# Minibinder variants against a Methanobrevibacter cyclophilin-like domain

Target, from a cyclophilin-like domain-containing protein of Methanobrevibacter: MKFKITINDNEYHADMVDCDLVNQIADMCPFEVTFKQHRNQEYFTKLPSQANDDGCPLTTTILKNKLYYYQQWNAFVIVYEDTNVSPYELTYVGEFDEDVSEYLQEAGRNIFVEMDAE

Starting minibinder, 69 residues: QRPPWKERMRQRRRAIREQMRRQFGGRLPPPFQFNFNEEDEEELIDAIADALSYWRLKDGTLSYAPLPQ

Computed backbone of the complex, before any changes:
Amino acid sequence: MKFKITINDNEYHADMVDCDLVNQIADMCPFEVTFKQHRNQEYFTKLPSQANDDGCPLTTTILKNKLYYYQQWNAFVIVYEDTNVSPYELTYVGEFDEDVSEYLQEAGRNIFVEMDAE
Amino acid sequence: QRPPWKERMRQRRRAIREQMRRQFGGRLPPPFQFNFNEEDEEELIDAIADALSYWRLKDGTLSYAPLPQ
Repeated sequence: MKFKITINDNEYHADMVDCDLVNQIADMCPFEVTFKQHRNQEYFTKLPSQANDDGCPLTTTILKNKLYYYQQWNAFVIVYEDTNVSPYELTYVGEFDEDVSEYLQEAGRNIFVEMDAE
Repeated sequence: QRPPWKERMRQRRRAIREQMRRQFGGRLPPPFQFNFNEEDEEELIDAIADALSYWRLKDGTLSYAPLPQ
């Protein structure tokens, strides 16, 4: 499954994991939302509806150009710098098909995002 | 000139602020309590962007929720 993720009117595409969590997120699309920059490594926002990551493998290592879900905040996370966030655990949900990290390093405190399941 | 996406962000932040004002009887909760003028409007817009997820949902409605602090 692919998502179209438009960041500040720049159009990107992501290859999403084939799983129930991603299907739940896809059912919320299309929506528009502002993401907040966090710790100079990621942007995050809450999803418009509660999702459930039951049975999903969890990781503390998050990698640039990859997308994650954090259940405790109901958050969708775009990573632009590799890092380890132990003890926080996130579910890998997808990856951009091109490098967006260079743009995101300079995009500022907030980005305007449009999400659509293709 | 502001990029079109920044103007859409500003418009949505204003709409959310006005929705909150109506909900709280004309007073906004902290951190959204500012005197109305241009400088305070920009600070309120920034405060909303820092404090909330705010969405335009697929049915076209606007919604919001607090982000973790």

The site centres on the target strands bearing Phe31 to Lys36 and Phe44 to Lys46. The binder's first strand runs alongside target Glu32 to Thr34, its first helix covers target Phe112 and the acidic Asp9 and Glu114, and its tail reaches target Phe44 and Trp73. All structures and changes in binding described here are computed predictions rather than measurements.

Each mutant is made from the baseline, the best design up to that point, and compared with it. Edits always refer to binder residues.

## 1. A65K

Ala65, in the binder's second strand, only grazes target Lys46. Carrying A65K, the binder is predicted to bind far more weakly than the baseline. It cannot be placed reliably on the target, possibly because the edit brings a long, positive side chain close to another lysine.

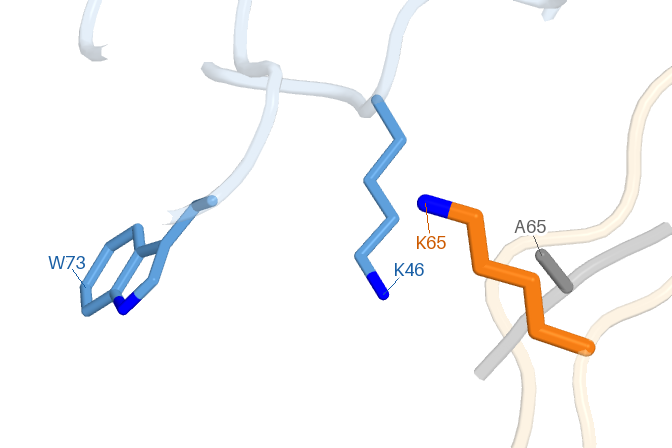
A65K laid onto the earlier pose near target Lys46 and Trp73, with the old side chain gray, the new one orange and target residues blue. Dashes in these pictures mark polar contacts in a single prediction; a bond that most other predictions lack is treated as absent in the text.

## 2. R56P

Binder Arg56, in the first strand, pairs its backbone with target Glu32, lies against it and forms a salt bridge to it. With R56P, the result is a much looser binder in the model, and its position is uncertain. Proline lacks an amide hydrogen and restricts the backbone, so it probably disrupts the strand pairing.

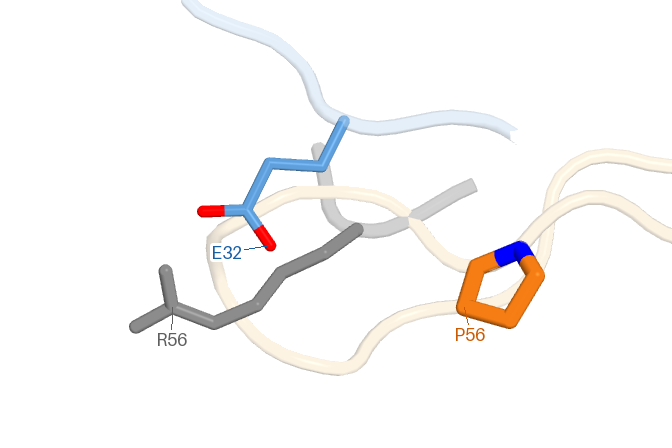
R56P laid onto the earlier pose beside target Glu32.

## 3. A49L and Y54I

Ala49, in the binder's second helix, hydrogen-bonds through its backbone to target Asn110. Tyr54, in the first strand, touches and hydrogen-bonds to target Thr34. Together, A49L and Y54I enhance predicted affinity, and this mutant becomes the baseline.

Leu49 keeps the backbone bond and rests against target Thr34 and Asn110, while Ile54 pairs backbone to backbone with Thr34. The first helix also shifts its contacts around target Phe112. Leucine's larger surface and isoleucine's preference for strands may both help, but neither edit can be credited alone.

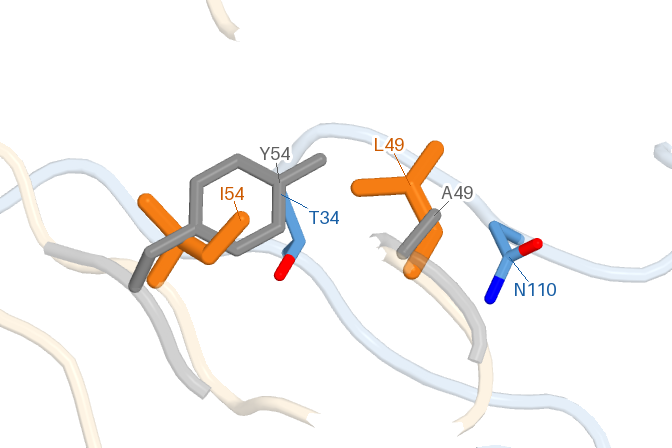
A49L and Y54I with target Thr34 and Asn110.

## 4. P66W

Pro66, in the binder's second strand, makes a backbone hydrogen bond to target Lys46. Per the model, P66W leaves affinity about the same, so the baseline stands. Although contacts shift along the first helix, Trp66 makes only the same backbone bond, suggesting that its ring finds nothing to engage.

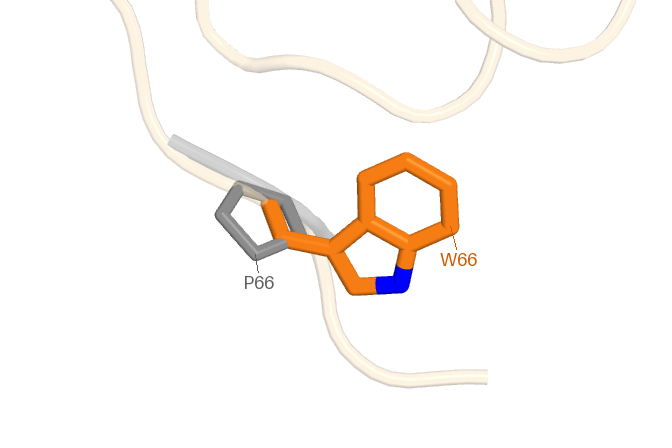
P66W, with no target residue near enough to be drawn.

## 5. R56Y

Binder Arg56 holds target Glu32 through strand pairing, close contact and a salt bridge. In comparison to the baseline, the binder carrying R56Y shows a predicted gain in affinity, and the edit is kept.

Tyr56 gives up the salt bridge but retains the pairing and contact. Among other shifts, binder Arg2 gains a salt bridge to target Glu114. Taken with the proline mutant, this suggests that a well-formed strand matters more here than charge.

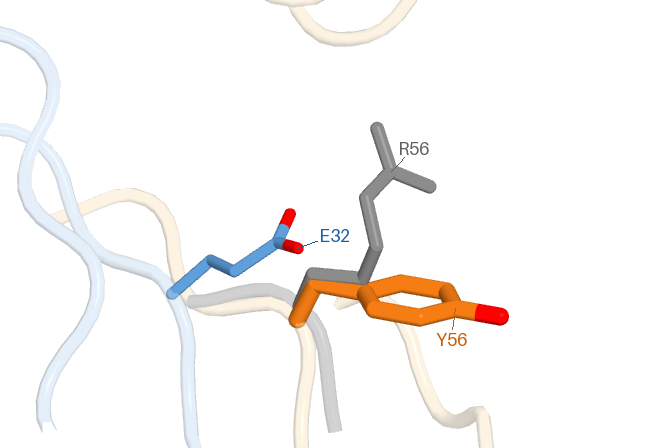
R56Y beside target Glu32.

## 6. W55Y

Trp55, in the binder's first strand, nestles among target Val33, Lys46, Leu47 and Pro48 and hydrogen-bonds to the Lys46 backbone. W55Y is predicted to strengthen binding and joins the baseline. Tyr55 preserves these contacts and adds a hydrogen bond to the backbone of target Leu47. Its hydroxyl likely suits a pocket lined with both nonpolar side chains and polar backbone groups.

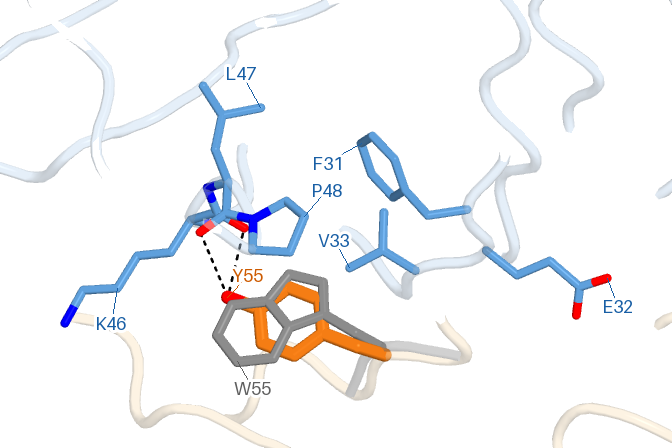
W55Y among target Phe31, Glu32, Val33, Lys46, Leu47 and Pro48.

## 7. M9V

Met9, in the binder's first helix, lies against target Thr34, Asn110 and Phe112. Carrying M9V, the binder is severely impaired in modelled binding, so methionine stays. Val9 touches only target Asn8, and binder Arg2 loses its salt bridges. Valine is short and poorly suited to helices, so it probably cannot fill the same space.

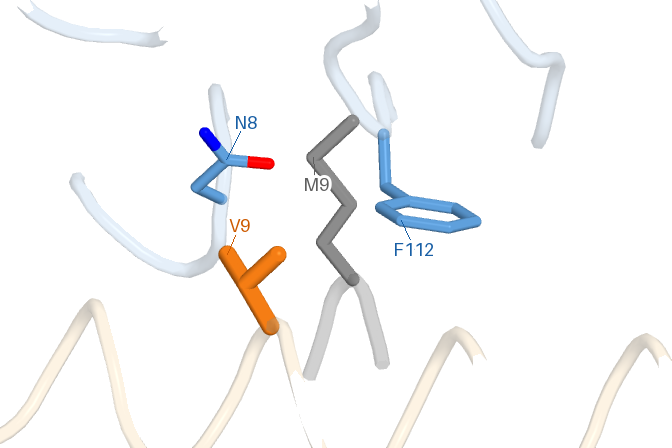
M9V near target Asn8 and Phe112, with the old binder laid onto the new pose.

## 8. R8A

Arg8, in the same helix, forms salt bridges with target Asp9 and Glu114 and leans on Phe112. R8A yields what is expected to be a far looser binder than the baseline and is dropped. No dependable bound arrangement emerges, plausibly because alanine offers neither the charge nor the reach to hold this acidic patch.

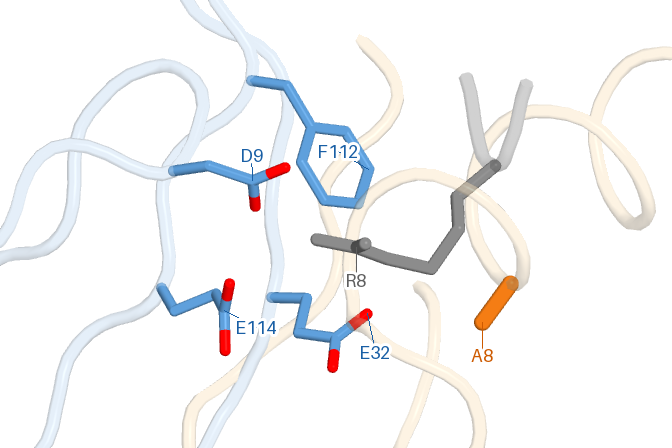
R8A laid onto the earlier pose with target Asp9, Glu32, Phe112 and Glu114.

## 9. L67M

Leu67, in the binder's tail, contacts target Lys36, Phe44, Thr45 and Lys46. The L67M substitution is roughly neutral for predicted affinity and is not kept. Met67 retains all but the Lys46 contact, while binder Pro68 loses touch with target Phe44. A nonpolar side chain of similar size seems to serve about as well.

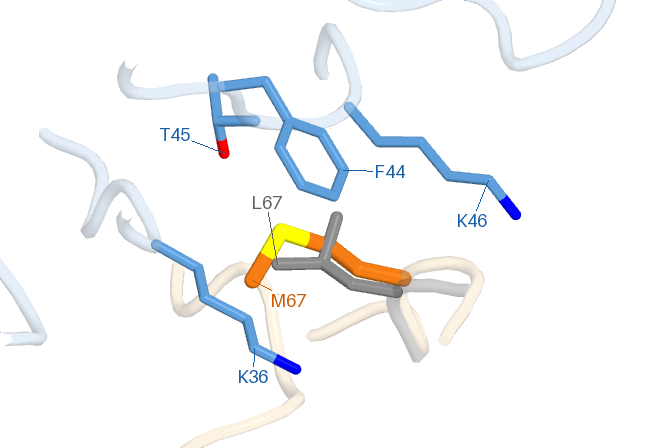
L67M with target Lys36, Phe44, Thr45 and Lys46.

## 10. I54Y and Y55W

Binder Ile54 pairs with target Thr34, and binder Tyr55 hydrogen-bonds to the backbone of target Lys46 and Leu47. I54Y and Y55W restore the starting residues. Per the model, they sharply lower affinity, and the baseline stands.

The complex is too uncertain to assign contacts. Undoing W55Y probably contributes, but the size of the loss is unexplained, since the starting design accommodates both residues.

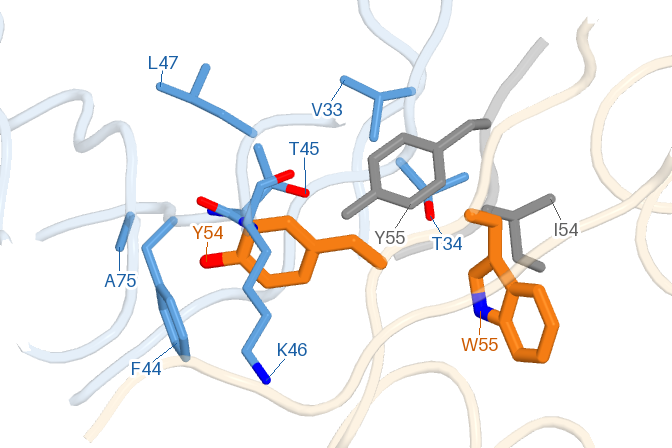
I54Y and Y55W laid onto the earlier pose, with target residues including Val33, Thr34, Lys46 and Leu47.

## 11. L52F

Leu52, in the binder's first strand, hydrogen-bonds through its backbone to target Thr34. Against the baseline, the L52F mutant shows a large loss of computed affinity and is set aside. Phe52 only brushes Thr34, and the backbone bond of binder Asp50 moves from target Asn110 to Lys36. The bulky ring may change how this stretch of the binder sits.

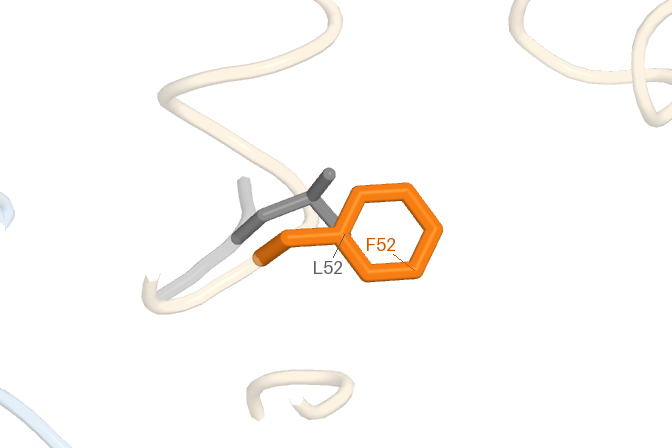
L52F, with no target residue near enough to be drawn.

## 12. I54V

Binder Ile54 meets target Thr34 through backbone hydrogen bonds. I54V, which removes a methyl group, is predicted to weaken binding, so isoleucine stays. Val54 makes the same bonds, leaving the loss unexplained by contacts. Reduced nonpolar bulk is one possible cause.

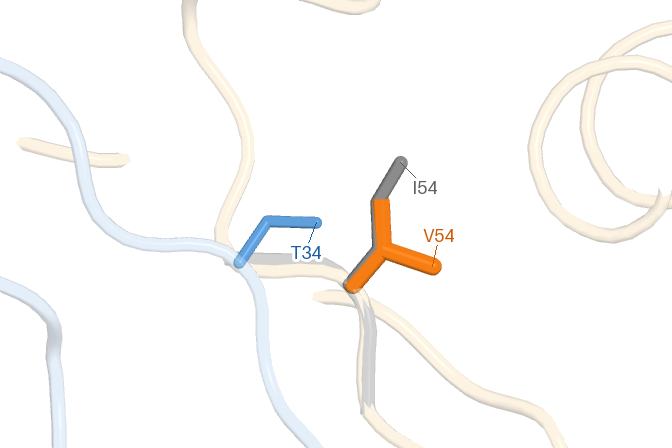
I54V beside target Thr34.

## 13. W5F

Trp5, in the binder's first helix, covers target Asn8, Asp9 and Phe112, with a backbone hydrogen bond to Asp9. Carrying W5F, the binder falls far below the baseline in predicted binding. Phe5 keeps the contacts with target Asn8 and Asp9, but both it and binder Arg8 lose target Phe112. The smaller ring likely cannot span the patch.

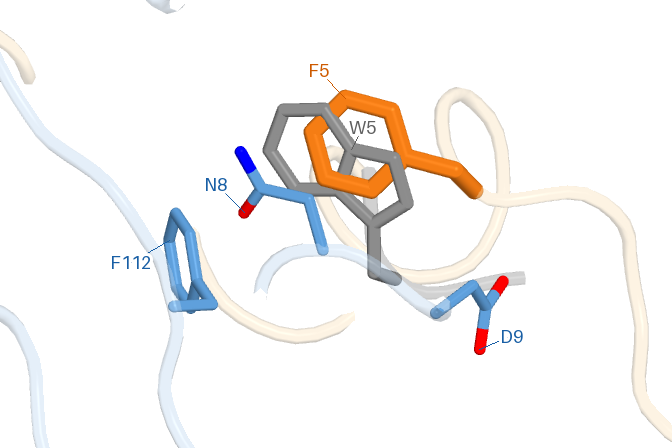
W5F with target Asn8, Asp9 and Phe112.

## 14. W5E

The baseline still has Trp5 across target Asn8, Asp9 and Phe112. With W5E, the modelled result is a much looser binder, and tryptophan stays. There is no trustworthy placement on the target. Glutamate removes the aromatic surface and may also repel target Asp9.

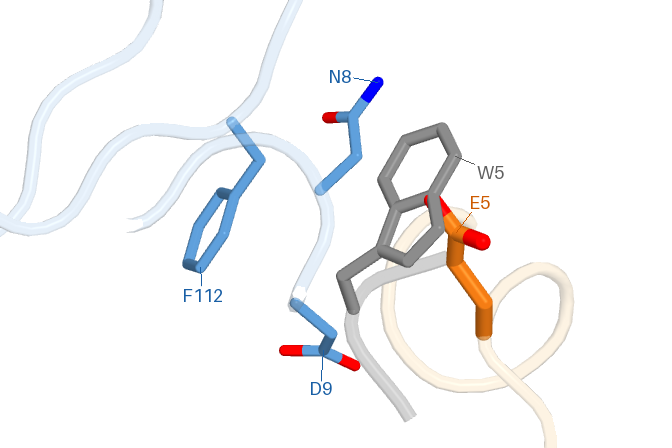
W5E laid onto the earlier pose with target Asn8, Asp9 and Phe112.

## 15. I54Q

Binder Ile54 forms part of the strand pairing, opposite target Thr34. The I54Q substitution greatly reduces expected affinity and is dropped. The binding mode is unresolved. Glutamine is polar and lacks the β-branch of isoleucine and valine, which may explain why it costs more than valine does.

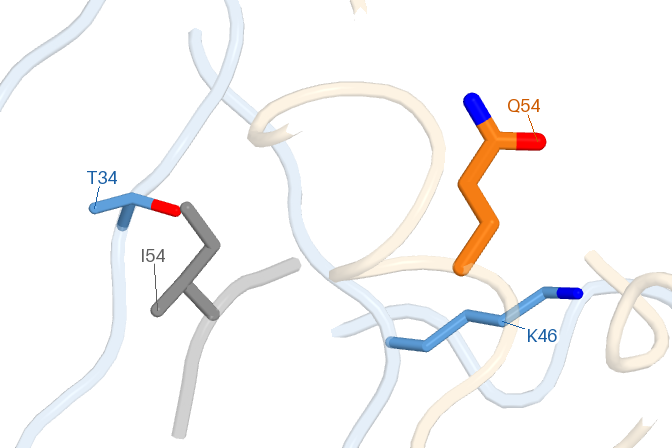
I54Q laid onto the earlier pose with target Thr34 and Lys46.

## 16. Y55L and K58M

Binder Tyr55 fills the pocket between target Val33 and Lys46 to Pro48. Lys58, in the following loop, touches and pairs with target Pro30 and hydrogen-bonds to the backbone of target Asp27. Per the model, Y55L with K58M lowers affinity steeply, and neither is kept.

The model settles on no clear complex. Both edits remove side-chain hydrogen-bond donors, a plausible cause, but their effects cannot be separated.

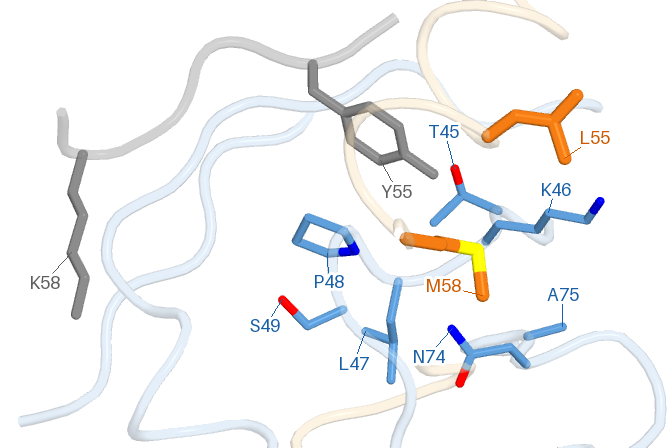
Y55L and K58M laid onto the earlier pose, with target residues including Thr45, Lys46, Leu47 and Pro48.

## The resulting design

The overall best is mutant 6, which carries A49L, Y54I, W55Y and R56Y. Its interface is modelled with confidence, and it is predicted to bind far better than the start.

Final sequence: QRPPWKERMRQRRRAIREQMRRQFGGRLPPPFQFNFNEEDEEELIDAILDALSIYYLKDGTLSYAPLPQ

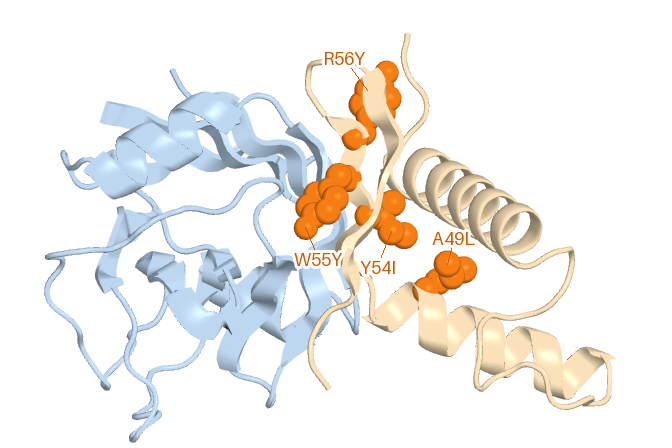
The final complex, with the target pale blue, the binder pale orange and side chains that differ from the start as orange spheres.

## What this target wants from a binder

The predictions favor a binder strand paired with target Glu32 and Thr34. Along it, they prefer nonpolar, β-branched isoleucine at 54, tyrosine at 55 to bond with the backbone of target Lys46 and Leu47, and tyrosine over arginine at 56.

On the binder's first helix, they favor a broad aromatic ring at 5, a long positive side chain at 8 facing target Asp9 and Glu114, and a long, flexible nonpolar one at 9. In the final model, all of these touch target Phe112. Binder positions 66 and 67 tolerate the edits tried.

The predictions argue against smaller side chains at 5, 8 or 9, negative charge at 5, phenylalanine at 52, a shorter or polar residue at 54, proline at 56, lysine at 65, and removing the hydrogen-bonding side chains at 55 and 58 together.